Designing a minibinder against an Actinomycetes SRPBCC family protein

Target sequence: MRKKLITEVSGVVAAPVDRVWRALLDDRPRYEMKTELGEHTVAYQGGWWYRGEWAVVADPEGTRVIHRVYDVAERLSWAVTLVNKFFHGFDEQTRRSFAEGLARIGERLGCAARLT

Starting binder sequence: PSLEELKKKKKDVEEIGRKFREKFKATDDEEEQKEILEEFLEAMEPLLGPGLAKVLRGLAEDYAKPFGYEKAFERATSAVLDVIEEEIEEAEN

Folding the sequences together gives this model.
């Protein structure tokens, strides 16, 4: 499968890996997607271009949460301008959405959470 | 397309954006928002043509899954307006 990285964001939650992992799985995507579950990793696959991958790993301050968003669609040259405009500012918006997700996990676990 | 046609298209997209923004604002129900996005994409098709409309639909529908229908609508509208504005700038130069 061809995949092109659009954006990568990460943060740290001040809680043990297993706790953060469980909270991440409970904070599921808003809508159902094909799900590929691994050991402390999960990928959500949309119907066309979207692939979101999540991972948690140990960090000195608790748990590092890593989120990568990929475009897995085959691109057409005549659509390139629209696609480029659609993804303008996507990094910043994804970072904001990710920060809100970390805040929800921190609140649920009663601990600090921060972007890195 | 002529500069006049591009400016007309921009106005039409802005009107569609205004109309559907009000529709999204009027509900928090996910099924209603899904239908509103579908209506928006259908309204855009005559302005984009079938090829670009299919691309926009795929972009927006997948975006909605992790980020929600209203955000998908806003991003789709902004992207189309940016494309049209770039075409206008090219026609003026």
């Amino acid at each position: 499968m061809r995949k092109k990285l659009i954006t990568e964001v990460s943060g740290v939650v001040a809680a043990p890996v297993d706790r953060v992992w469980r909270a991440l799985l409970d904070d599921r995507p808003r809508y159902e997607m094909k799900t590929e579950l691994g050991e402390h990793t999960v990928a959500y696959q949309g119907g066309w271009w979207y692939r979101g991958e999540w991972a948690v790993v140990a960090d000195p301050e608790g748990t590092r949460v890593i989120h990568r968003v990929y475009d897995v669609a085959e691109r057409l040259s005549w659509a390139v301008t629209l696609v480029n405009k659609f993804f303008h500012g996507f990094d910043e918006q994804t970072r904001r959405s990710f920060a809100e997700g970390l805040a929800r996990i921190g609140e649920r676990l009663g601990c600090a959470a921060r972007l890195t | 397309p002529s500069l006049e046609e591009l400016k007309k298209k921009k106005k039409d997209v802005e009107e569609i954006g205004r109309k559907f923004r009000e529709k999204f604002k009027a509900t928090d129900d996910e099924e209603e928002q899904k239908e509103i996005l579908e209506e928006f994409l259908e309204a855009m098709e005559p302005l984009l043509g079938p090829g670009l409309a299919k691309v926009l639909r795929g972009l927006a529908e997948d975006y909605a899954k992790p980020f929600g229908y209203e955000k998908a609508f806003e991003r789709a509208t902004s992207a189309v307006l940016d494309v049209i504005e770039e075409e206008i700038e090219e026609a003026e130069n």

All structures and binding effects described here are computational predictions, with no experimental measurements behind them.

1. The starting design is the first template. Its Lys65, in helix 3, lies against the target's Met33 and shares a backbone-to-backbone hydrogen bond with the target's Tyr31. What happens if K65Q removes the charge? Result: The variant scores level with the template and is not kept. Gln65 rests against Tyr31 and Met33, while the backbone bond disappears, as does a salt bridge from binder Glu30 to target Arg30. The lysine's charge appears dispensable.

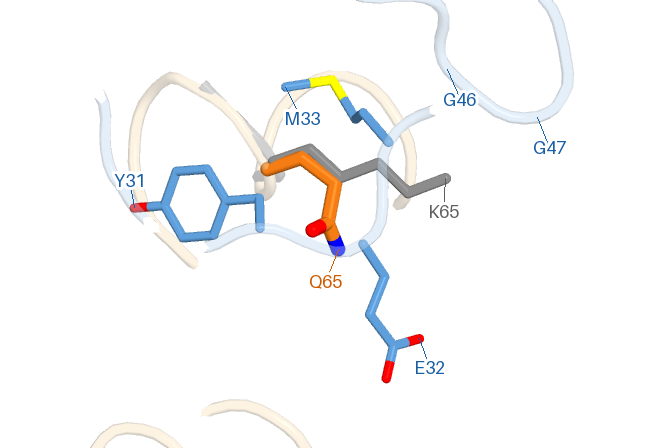
K65Q is shown near target Tyr31, Glu32 and Met33, with the old side chain gray, the new one orange and the target's residues blue. Here and below, any dashes link polar atoms that lie close in one sampled model; the text follows the consensus of the predictions, so the two can differ.

2. Binder Arg75, in helix 4, hydrogen bonds to the target's Gln93 and to the backbone of Phe86 and His88, and it leans on Phe86 and Phe90. Can the shorter glutamine of R75Q do the same work? Result: The mutation is predicted to be tolerated, but brings no gain, so Arg75 stays. Gln75 keeps the backbone bonds and the Phe86 contact while losing Phe90 and Gln93. Bonding to the backbone may therefore be the more important job here.

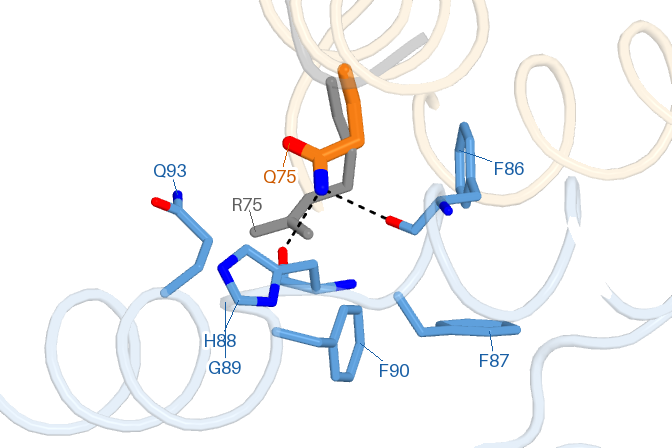
R75Q is shown with target Phe86, His88, Phe90 and Gln93.

3. Next door, binder Ala76 only grazes the target's Phe86. How does A76L, a larger hydrophobic side chain beside that ring, fare? Result: It is a poorer predicted binder and is set aside. The model cannot place this variant reliably, so its contacts are unknown. One possibility is that there is too little room for more than alanine's methyl group.

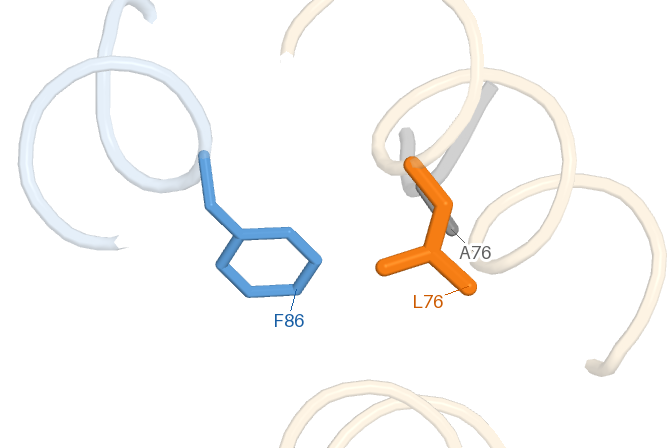
A76L is shown beside target Phe86.

4. Binder Asp62, in helix 3, nestles against the target's stretch from Gly46 to Tyr50 and hydrogen bonds to the backbone of Gly47, Trp48, Trp49 and Tyr50. Will another small polar residue serve, as in D62T? Result: The variant scores below the template, with no dependable binding geometry, and Asp62 stays. A carboxylate can accept hydrogen bonds from several backbone NH groups at once, which threonine's lone hydroxyl probably cannot match.

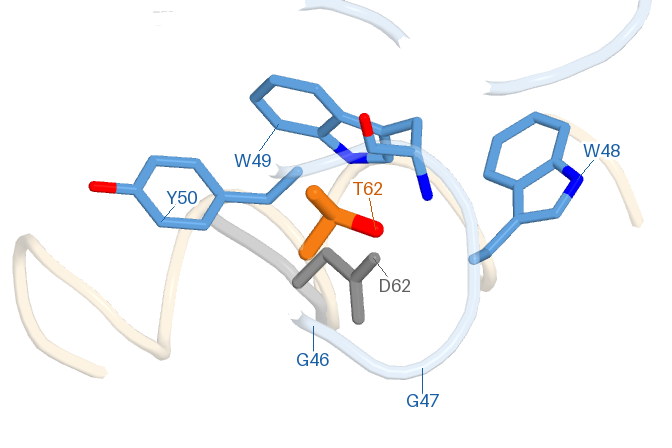
D62T is shown by target Gly46 through Tyr50, with the variant laid onto the earlier design's pose.

5. Binder Leu59, also in helix 3, sits among the target's Trp48, Val83, Phe86 and Phe87 and makes a backbone hydrogen bond to Trp49. What does L59N do, keeping a similar shape but making it polar? Result: It is predicted to destabilize the complex and is dropped. The variant's placement is too uncertain to read contacts from. Most likely an amide pays to shed its water and finds little compensation among these hydrophobic side chains.

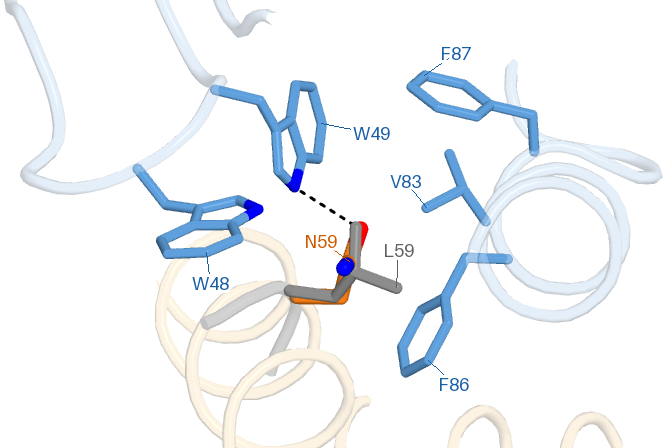
L59N is shown among target Trp48, Trp49, Val83, Phe86 and Phe87.

6. Binder Pro66 lies within helix 3 and touches the target's Tyr50. What follows from P66V? Result: The mutation is predicted to be advantageous, and the variant becomes the template. Val66 still meets Tyr50; elsewhere, binder Lys65 gains contact with target Tyr31, and binder Tyr63 loses contact with target Trp49. Valine restores the backbone NH that proline lacks, so it may let the helix settle while still covering the tyrosine ring.

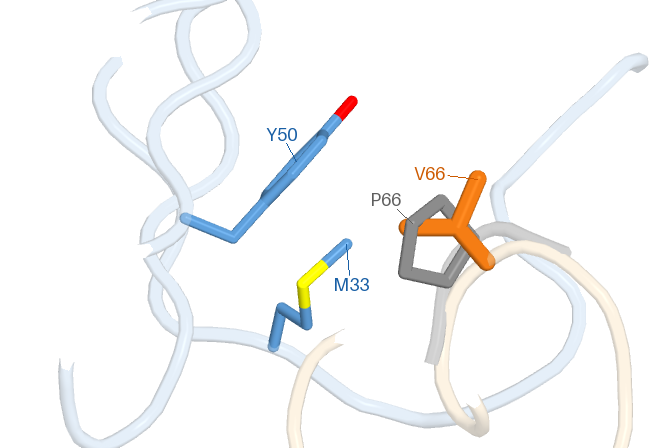
P66V is shown with target Met33 and Tyr50.

7. Binder Leu56, in helix 3, rests on the target's Leu82. How does a leucine-to-asparagine exchange, L56N, turn out at this position? Result: This variant scores above the template and replaces it. Asn56 only brushes Leu82, so the contacts do not explain the gain. Position 56 evidently accepts a polar residue more readily than position 59, perhaps because it is less enclosed by the target.

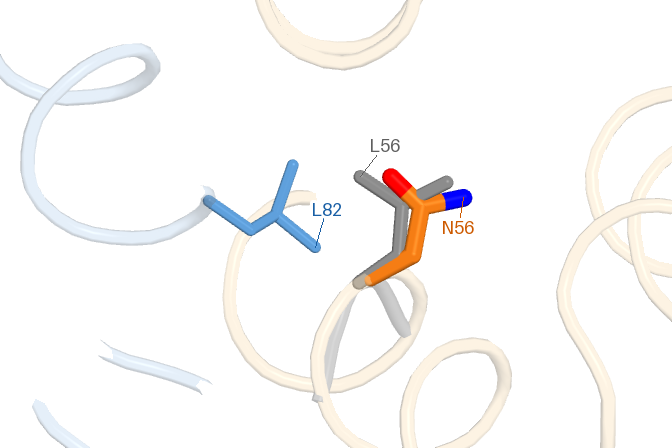
L56N is shown next to target Leu82.

8. In the template, Lys65 touches target Tyr31 and Met33 and bonds to the Tyr31 backbone. Binder Phe67 meets target Phe90 and Gln93, and binder Ala79, in helix 4, meets target Lys85 and Phe86. What do K65V, F67A and A79L do together? Result: The combination is predicted to be severely damaging and is discarded. Val65 touches Met33 and Tyr50 and makes a backbone bond to target Arg30. Ala67 keeps only Gln93, and Leu79 just skims Leu82 and Phe86. Binder Val66 now reaches target Phe90 and Thr94, suggesting a shifted fit. Losing the aromatic pairing with Phe90 could be costly, but no single mutation can be blamed.

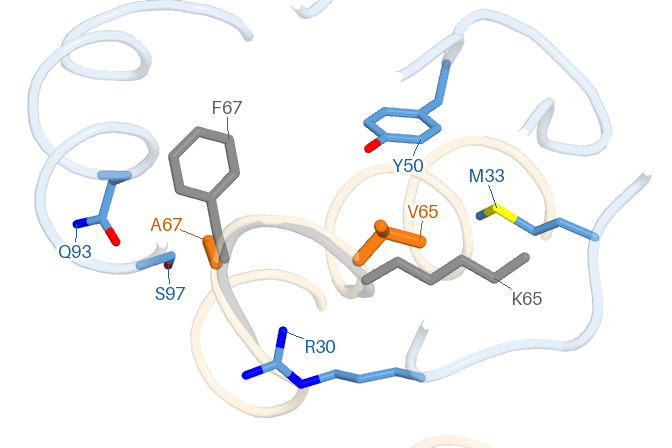
K65V and F67A are shown with target Arg30, Met33, Tyr50, Gln93 and Ser97, with the old binder laid onto the new pose.

9. Binder Lys65 still has its backbone bond to target Tyr31 and its contacts with Tyr31 and Met33. Does K65Q behave differently in a template carrying Val66 and Asn56? Result: This time it is predicted to stabilize the complex, and it is carried forward. Gln65 stays against Met33 and hydrogen bonds to the backbone of target Glu32, although binder Glu30 and Tyr69 let go of Tyr31. The neighboring valine may position the amide for a bond it did not make in the first variant.

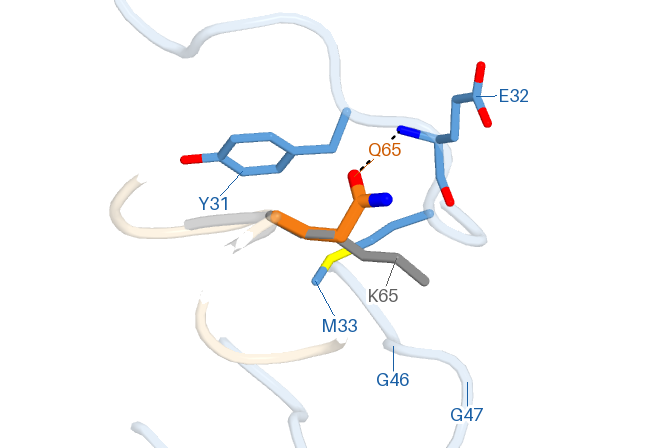
K65Q is shown with target Tyr31, Glu32, Met33, Gly46 and Gly47.

10. Binder Met44, in helix 2, has no lasting contact with the target. In helix 3, Gly51 and Asn56 lightly touch target Trp78 and Leu82, respectively. What comes of combining M44I, G51E and N56L? Result: The variant is a poorer predicted binder, and the template stands. Ile44 makes no steady target contact, Glu51 lies against Trp78, and Leu56 regains Leu82. The salt bridge from binder Glu30 to target Arg30 returns, but binder Leu52 loses Trp78. That loss may matter, though the mutations' effects cannot be separated here.

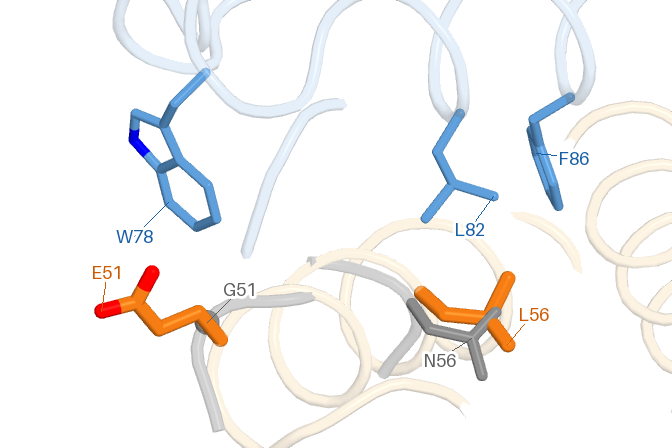
N56L and G51E are shown with target Trp78, Leu82 and Phe86.

11. What about G51E alone, replacing the binder glycine that just reaches target Trp78? Result: It scores below the template and is not adopted. Glu51 again settles against Trp78, while binder Leu52 loses target Ala79. In this template, making room for the glutamate may disturb the neighboring leucine by more than the new contact is worth.

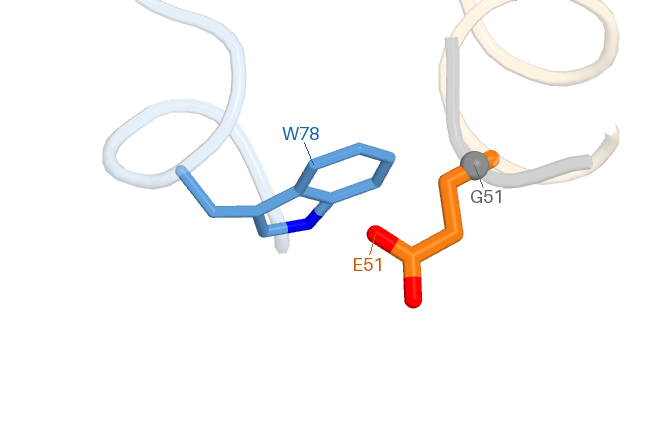
G51E is shown beside target Trp78.

12. Binder Val66 touches target Tyr50, binder Phe67 touches target Phe90 and Gln93, and binder Ala79 touches target Lys85 and Phe86. How does the interface respond to V66I, F67H and A79Q? Result: The variant scores far below the template and is dropped. Ile66 extends to target Tyr31 and Met33, and Gln79 adds Leu82, but His67 only grazes Phe90, Gln93 and Ser97. Binder Asp62 loses its close fit against target Gly47, and binder Val83 parts from Lys85. Like variant 8, this one replaces Phe67 and enlarges Ala79, so either change, or both, may be responsible.

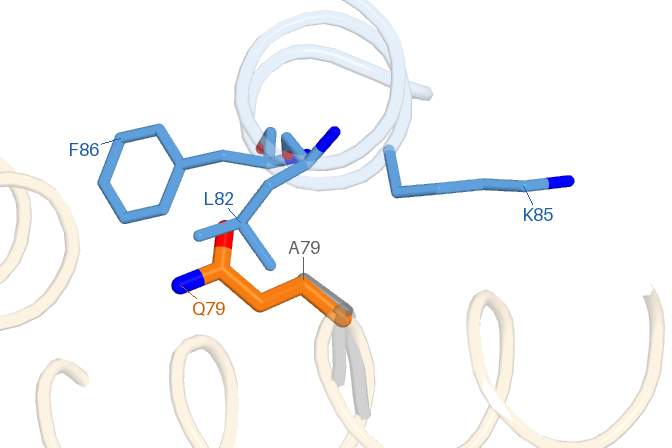
A79Q is shown with target Leu82, Lys85 and Phe86.

13. Binder Lys54, in helix 3, has no persistent contact with the target. Does reversing its charge with K54E matter? Result: The mutation is predicted to destabilize the complex strongly, and the template is unchanged. Glu54 makes no steady target contact either, so the contacts leave this large effect unexplained.

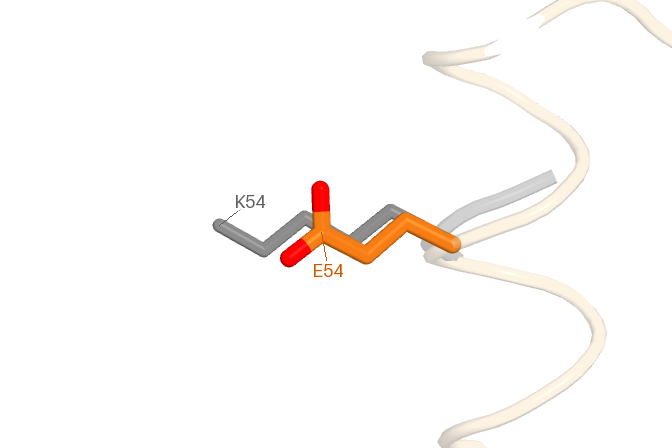
K54E is shown with no target residue close enough to be drawn.

14. The template still has Gly51 skimming target Trp78, Asn56 skimming target Leu82, and Lys54 without a steady partner. What happens when G51E, K54E and N56L are made at once? Result: The variant is a better predicted binder and becomes the template. Glu51 rests on Trp78, Leu56 on Leu82, and Glu54 now on target Trp48. Binder Arg57 also meets Trp48, binder Glu61 hydrogen bonds to it, and binder Gly58 gains a backbone bond to target Trp49. Meanwhile, binder Leu59 loses Trp48 and binder Leu52 loses Ala79 and Leu82. Each of these mutations runs against an earlier single-mutation result, so the gain seems to belong to the combination, perhaps through a reseating of helix 3 around Trp48.

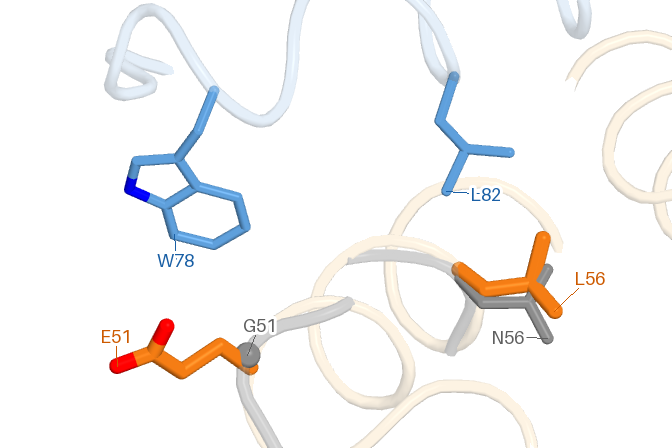
G51E and N56L are shown with target Trp78 and Leu82.

15. Binder Gln65 hydrogen bonds to the target's Glu32 backbone and lies against Met33. Would the hydrophobic side chain of Q65L suit that methionine? Result: It is a much poorer predicted binder, so Gln65 stays. Leu65 touches Tyr31 and Met33, and binder Glu30 and Tyr69 regain Tyr31, but the Glu32 bond is gone. So are the links from binder Arg57 and Glu61 to target Trp48. Extra packing apparently cannot replace a polar group that bonds to this loop.

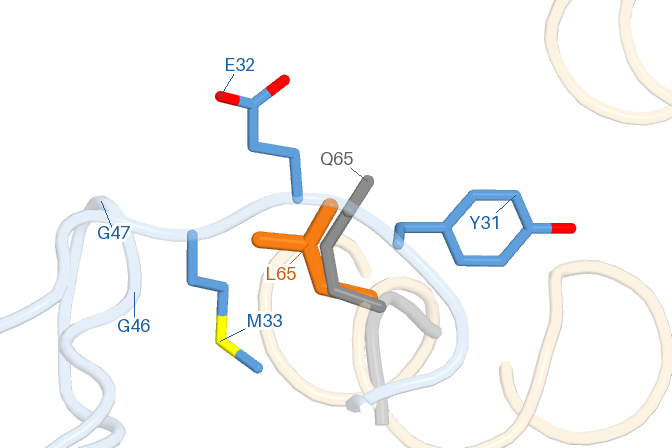
Q65L is shown with target Tyr31, Glu32, Met33, Gly46 and Gly47.

16. Binder Ala76 remains in slight contact with target Phe86. What does the long, flexible, charged side chain of A76K do there? Result: The variant scores well below the template and is discarded. Lys76 still only brushes Phe86, so the contacts offer no clear cause. With leucine also unfavorable, the position probably needs a small residue, possibly for the binder's own packing.

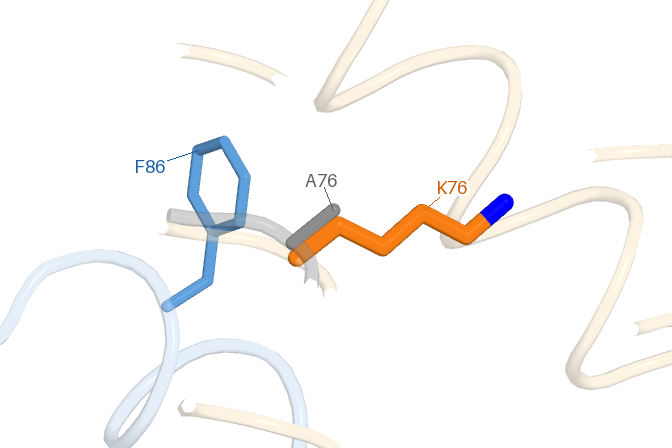
A76K is shown beside target Phe86.

17. Binder Met44, in helix 2, still has no steady contact with the target. What does M44I do by itself? Result: It is predicted to be advantageous and is kept. Ile44 has no steady target contact either, but binder Leu52 regains target Leu82. The effect is presumably indirect, perhaps through how helix 2 supports helix 3. The same mutation was part of the lower-scoring variant 10, where it had different company.

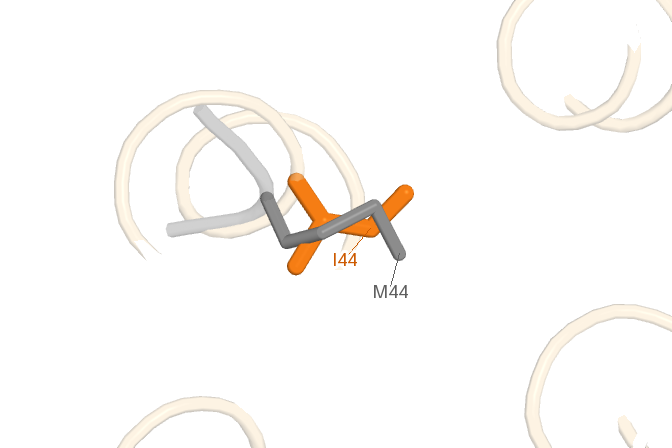
M44I is shown with no target residue near enough to be drawn.

This last variant is the best design overall. It carries M44I, G51E, K54E, K65Q and P66V, with position 56 back at leucine. It scores far above the starting design, and its interface is predicted with confidence.

Final binder sequence: PSLEELKKKKKDVEEIGRKFREKFKATDDEEEQKEILEEFLEAIEPLLGPELAEVLRGLAEDYAQVFGYEKAFERATSAVLDVIEEEIEEAEN

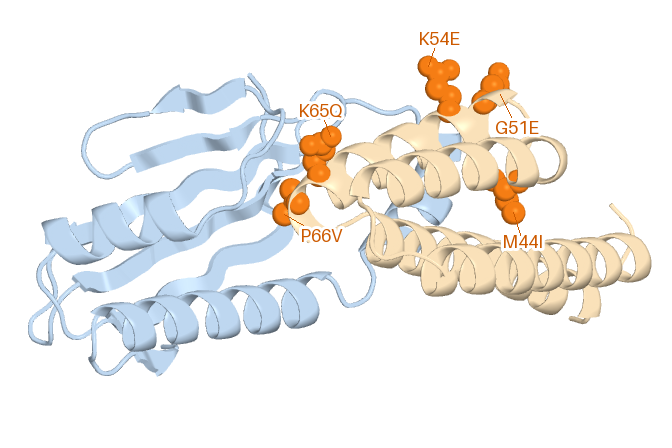
The final complex is shown with the target pale blue, the binder pale orange and the side chains that differ from the start as orange spheres.

What does this target want from a binder? The predictions favor an interface carried by helix 3, with an aspartate at 62 to bond to the target's Gly47 to Tyr50 backbone and a hydrophobic leucine at 59 against target Val83, Phe86 and Phe87. Further along, they favor valine over proline at 66, beside target Tyr50, and with it a glutamine at 65 that reaches the target's Glu32 backbone. Binder Leu52, Val55 and Leu56 cover the target's patch around Trp78 and Leu82, while binder Tyr63 and Phe67 meet target Phe90. The glutamates at 51 and 54 are favored only as a set with Leu56, and Ile44 appears to help that set indirectly.

On helix 4, the predictions favor a side chain at 75 that can bond to the target's Phe86 and His88 backbone, either arginine or glutamine, and a small alanine at 76. Binder Glu86 keeps a salt bridge with target Lys85, though its value is untested. The changes to avoid, by these predictions, are threonine at 62, asparagine at 59, leucine at 65, bulk at 76, and either new glutamate on its own. Replacing Phe67 while enlarging Ala79 is also disfavored, although those two changes are never tested apart.